The target was the iron-sulfur cluster insertion protein ErpA from Alphaproteobacteria.

Target sequence: MQLPPKVTERAFARLAEIGAGDQGQALRVAVEGGGCSGFQYDIRLDRPAEDDLVLEGGGQKVVVDSVSLPFLEGAVIDFSEELIGARFTIENPNVSSSCGCGTSFAM

Starting minibinder: SRSPADYLREMKRLIRAGDERAAREVIERIRADFADSPDPQPRQALRLFEKMFAYFLERRRAN

Backbone model:
Amino acid sequence: MQLPPKVTERAFARLAEIGAGDQGQALRVAVEGGGCSGFQYDIRLDRPAEDDLVLEGGGQKVVVDSVSLPFLEGAVIDFSEELIGARFTIENPNVSSSCGCGTSFAM
Amino acid sequence: SRSPADYLREMKRLIRAGDERAAREVIERIRADFADSPDPQPRQALRLFEKMFAYFLERRRAN
């Protein structure tokens, strides 16, 4: 992996606000099949697994399962209040299109 | 021909199971389906599936 995903300070700060690290949890980001454009993100709190890539900051962790990593090369994992409901977001240079909610994409 | 989403599910299953032979067979099928597509999206998806498989092999050699 030549350009692993990055996590912004804003995303780590949000994890700290909800206390994820204190509970031994990380933000898991995975790419799954499905959605309106053929692929979608799975973003949830989860405990780190043995083969995960672990990204650390501010006492918090973001984990990416090894099978999803190539789909997230060069991606930026952020947190935004501009979207409905304020949520973790992913800016992915590998995406050619996405649906309006930002959770589904095509290459 | 199978969709990129179907191939992703299959590759994830095989890689998680450690089934290198089956994963290799699937990547060859993905290559056959997508390598000569006139559309750039299937060709880009193939490149990502190839990276997925290469990373799997790399981790196996490290163990």

All structures and rankings here were computed, and none was measured in an experiment.

## L8->P + R9->K

The variant L8->P + R9->K ranked far lower than the starting sequence and could not be placed reliably on ErpA. In binder helix 1, L8 had nestled against target V31, E32, F39 and F71, while R9 only grazed target G33 and G34. Proline probably removed hydrophobic packing and disturbed the helix, although neither replacement was tested alone.

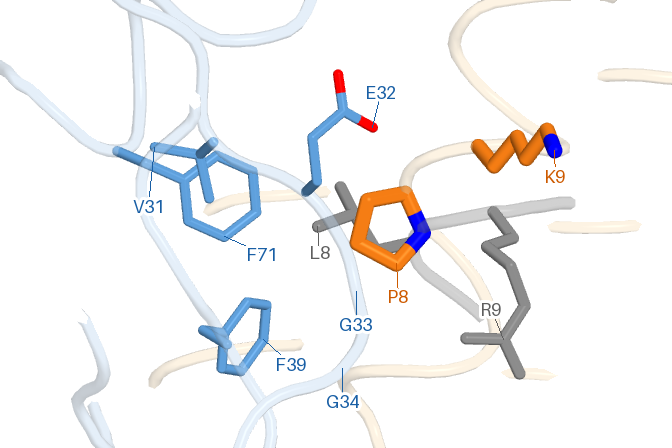
L8->P + R9->K near target V31, E32, G33, G34, F39 and F71, with old side chains gray, new ones orange and target residues blue. Each close-up shows one of several predicted models, with close polar atoms joined by dashes; the description keeps to bonds found in a majority of the models.

## F53->Y

With F53->Y, the ranking was essentially unchanged, and the parent sequence (the best design so far) was retained. Neither ring at this helix 3 position touched the target consistently. Binder R59 gained a hydrogen bond to target S66, without evident benefit.

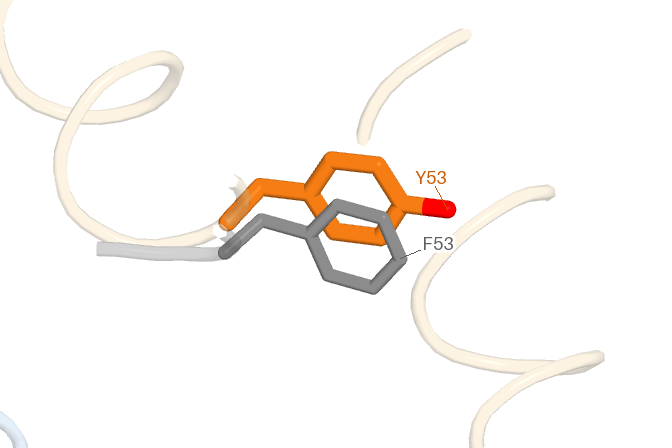
F53->Y, with no target residue close enough to draw.

## K12->L

K12->L was predicted to bind worse. The binder's lysine had hydrogen-bonded to the backbone of target V31, formed a salt bridge with E32 and rested against V67. Leucine cannot make those polar interactions, which may be why the variant had no well-defined binding position.

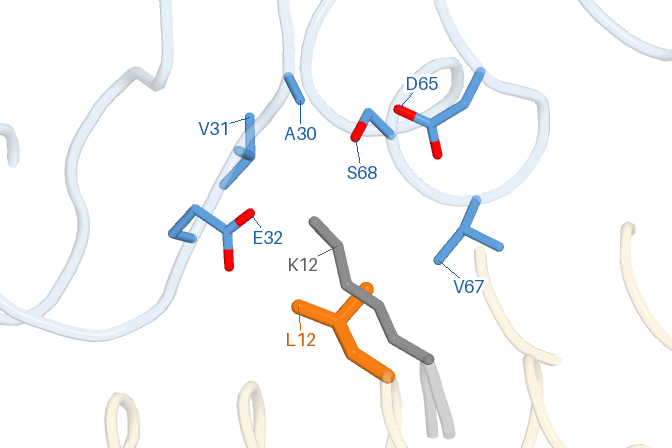
K12->L beside target V31, E32, D65, V67 and S68.

## L8->A

On its own, L8->A ranked far worse and left the modelled complex uncertain. Alanine suits a helix but is too short to fill leucine's place among target V31, E32, F39 and F71. This suggested that the bulk of L8 mattered, quite apart from any damage proline did to the helix.

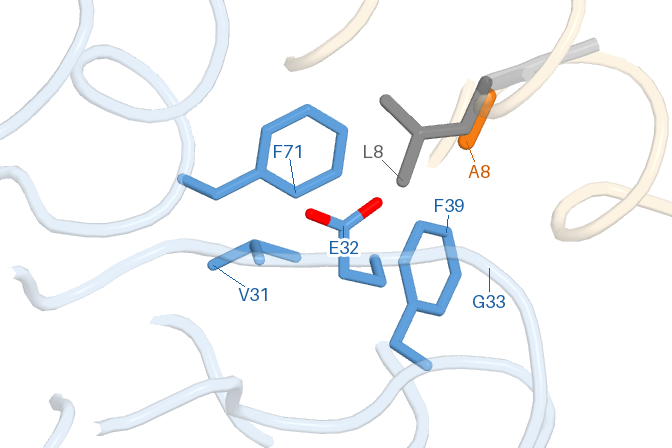
L8->A facing target V31, E32, G33, F39 and F71.

## M52->R

By the score, M52->R was far inferior to the parent sequence. M52, in binder helix 3, had lain against target V67. The variant found no dependable fit, plausibly because a long, charged side chain was costly to bury against a nonpolar surface.

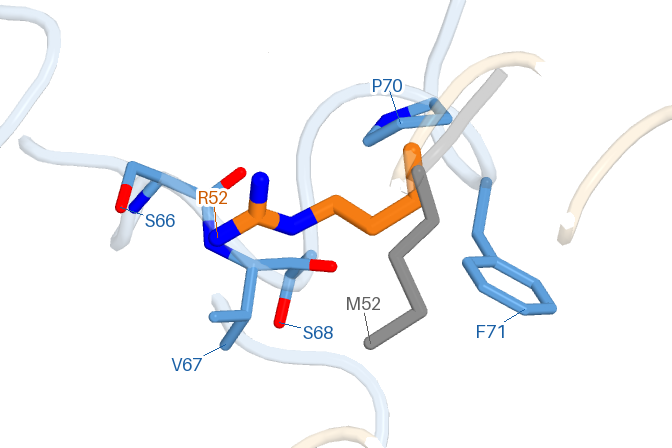
M52->R, laid onto the parent's pose, near target S66, V67, S68, P70 and F71.

## A5->I + R59->A

Together, A5->I + R59->A ranked far lower, with no trustworthy placement on the target. Binder A5 had sat against target G33, where a branched isoleucine might not fit. Binder R59 had touched target S66 and held D51 through a salt bridge and a hydrogen bond to its backbone, all beyond alanine's reach. Either replacement, or both, could have caused the drop.

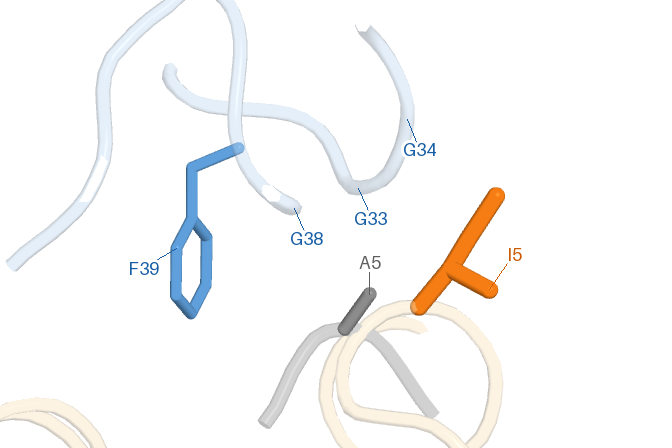
A5->I next to target G33, G34, G38 and F39.

## R9->S

R9->S ranked level with the parent sequence and was not kept. Arginine had only brushed target G33 and G34, and serine made no lasting contact. This tolerance pointed to proline as the likelier problem in L8->P + R9->K.

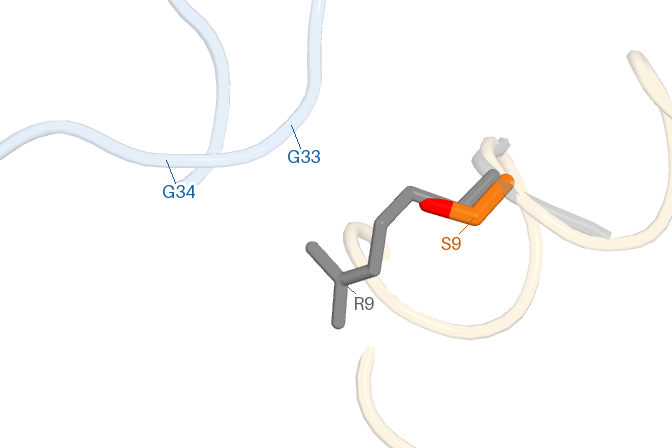
R9->S near target G33 and G34.

## P4->L

Predicted binding stayed about the same with P4->L, so proline remained. Both residues leaned on target F39 from the start of binder helix 1, suggesting that a small nonpolar side chain was enough there.

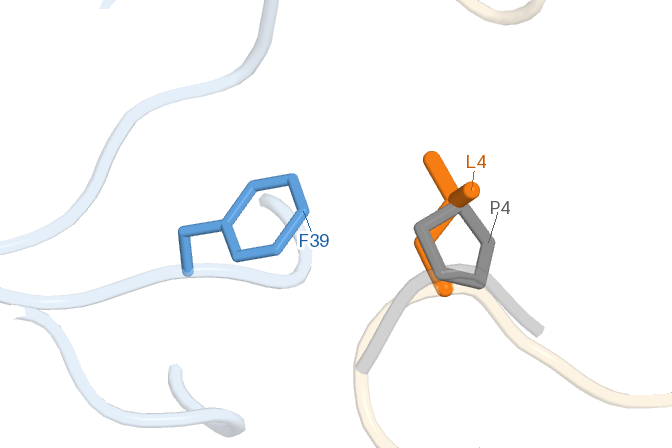
P4->L beside target F39.

## M52->A + R60->K

The pair M52->A + R60->K ranked higher and became the parent sequence. Binder A52 kept the contact with target V67 and added P70, while neither residue at position 60 engaged the target steadily.

Elsewhere, binder K12 gained a salt bridge to target D65 and a hydrogen bond to S68, and binder L48 reached target P70. Binder R16 lost its bridge to target D65, and binder Y55 left target S66. The smaller residue at 52 may have let the helices settle differently, but its effect was not separated from that of R60->K.

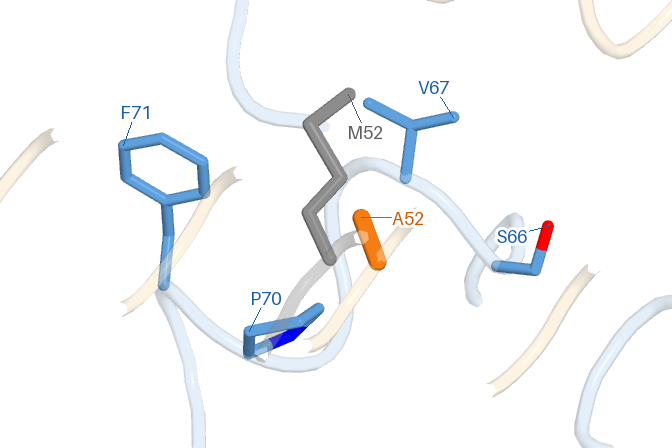
M52->A among target S66, V67, P70 and F71.

## F49->R

F49->R was predicted to bind far worse than the new parent sequence, and its position on ErpA was unresolved. Binder F49 had pressed against target F71, so the replacement probably spoiled an aromatic contact by bringing charge into a hydrophobic patch.

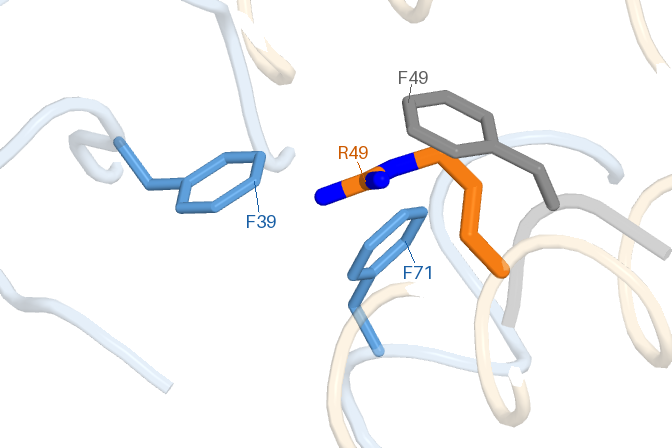
F49->R near target F39 and F71.

## L48->P

L48->P was superior by the score and was carried forward. Proline touched target P70, F71 and M107, just as leucine had, while binder A52 lost contact with target P70. These contacts did not explain the gain, which was unusual for a residue that tends to disrupt helices.

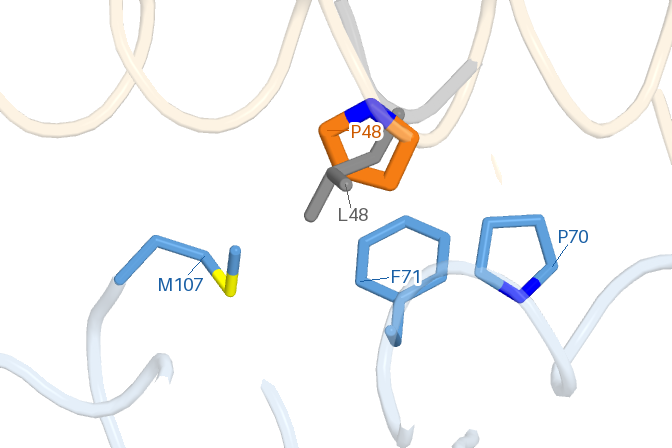
L48->P against target P70, F71 and M107.

## M11->R

The M11->R variant ranked far worse and yielded no reliable complex. M11, in binder helix 1, had only skimmed target V67, so lost contact alone seemed an unlikely cause. Arginine may have put charge too near that nonpolar residue or upset the binder's own packing.

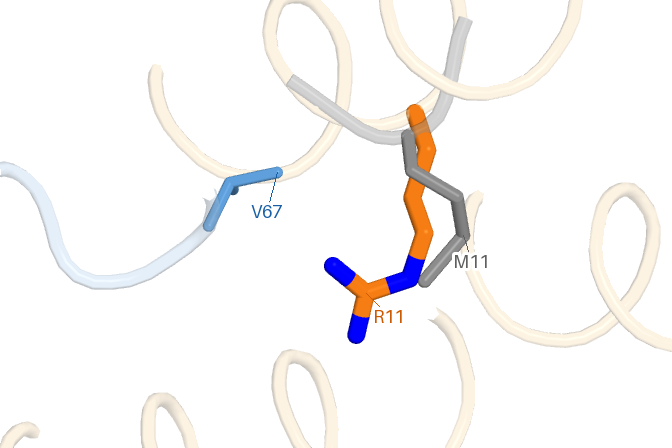
M11->R near target V67.

## K51->L

K51->L made no clear difference to the ranking and was not adopted. Leucine preserved the packing against target P70 but gave up the salt bridge to E73. Binder R47 formed a bridge to target E73 instead, perhaps compensating.

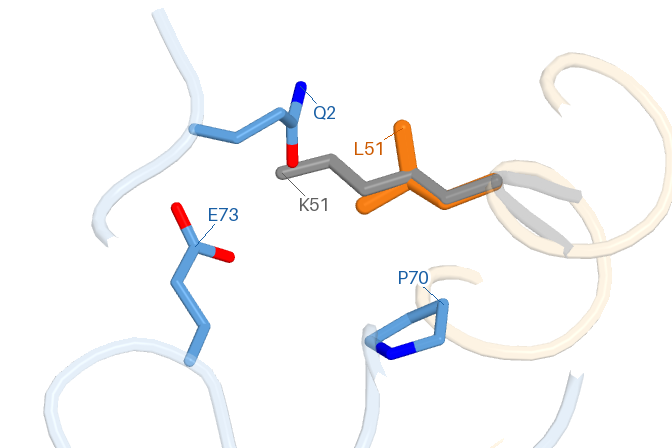
K51->L with target Q2, P70 and E73.

## F49->V

With F49->V, the design ranked lower. Valine still met target F71, and binder M11 gained contact with target V67. However, binder P4 lost target F39, and binder Q44 and P48 lost target M107. Alongside the arginine result, this suggested that position 49 needed size as well as nonpolar character.

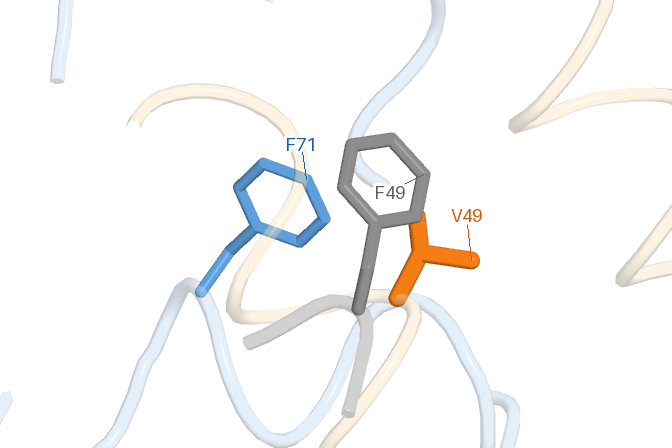
F49->V beside target F71.

## K12->L in the later parent

Made in the parent sequence carrying A52, K60 and P48, K12->L ranked far lower and could not be positioned with confidence. By then, the lysine bonded to target D65 and S68 in addition to contacting V31, E32 and V67. Losing this wider polar network may explain why the penalty was larger than before.

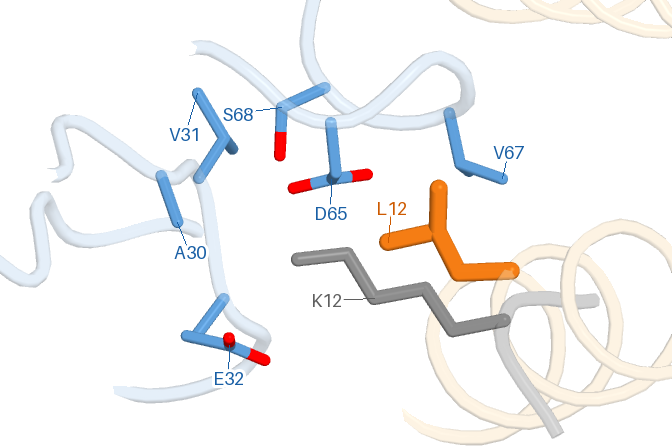
K12->L, laid onto the parent's pose, near target V31, E32, D65, V67 and S68.

## Q44->N

Q44->N was predicted to bind better and entered the parent sequence. In binder helix 3, asparagine kept glutamine's packing against target M107 and added a hydrogen bond to that residue's backbone. Shortening the side chain by one carbon probably positioned the amide more favorably.

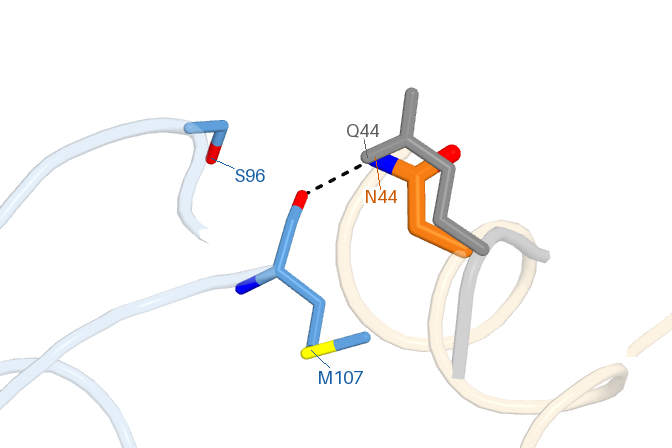
Q44->N near target S96 and M107.

## Y7->H + N63->Q

Y7->H + N63->Q was inferior by the score and was discarded. Neither binder position, 7 in helix 1 or 63 at the chain's end, had a persistent target contact before or after. Even so, binder N44 lost its hydrogen bond and packing with target M107. The effect appeared indirect and could not be assigned to either replacement.

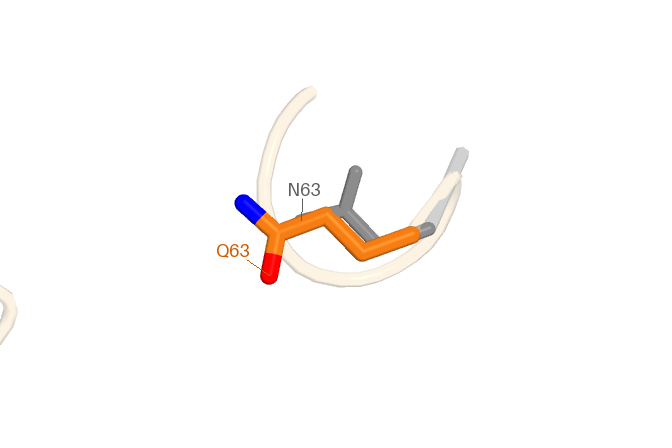
N63->Q, with no target residue close enough to draw.

## The resulting design

The best design carried Q44->N + L48->P + M52->A + R60->K. It ranked far higher than the starting sequence, and its interface was predicted with confidence.

Final sequence: SRSPADYLREMKRLIRAGDERAAREVIERIRADFADSPDPQPRNALRPFEKAFAYFLERKRAN

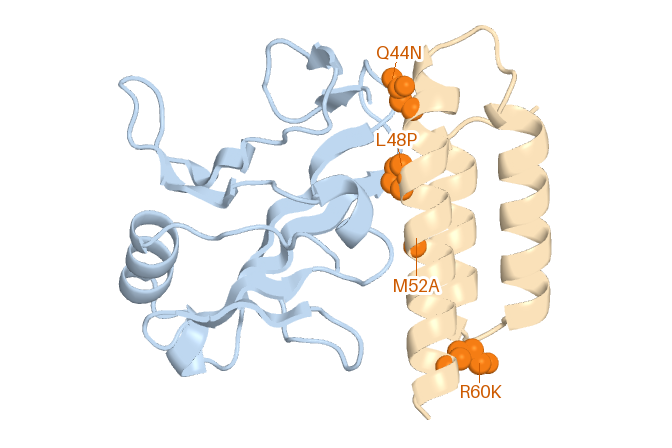
The whole final complex, with ErpA pale blue, the binder pale orange and side chains that differ from the start as orange spheres.

## What the predictions favored

The predictions favored large hydrophobic side chains at binder positions 8 and 49: leucine against target V31, E32, F39 and F71, and phenylalanine against target F71. They also favored lysine at 12, which formed salt bridges with target E32 and D65 and hydrogen bonds with S68 and the V31 backbone.

Compact residues suited several sites on binder helix 3: asparagine at 44 for the backbone of target M107, proline at 48 against target P70 and F71, and alanine at 52 against target V67, though that alanine was tested only with R60->K. Basic residues complemented the target's acidic ones, with binder R47 and K51 meeting target E73 and binder R59 meeting target D51. K51 was replaceable by leucine, and R59 was never changed alone. Binder positions 4, 9 and 53 also tolerated the single replacements tried.

The changes to avoid, by these predictions, were shrinking L8 or F49, making position 12 nonpolar, and placing arginine at 11, 49 or 52, near the target's hydrophobic V67 and F71.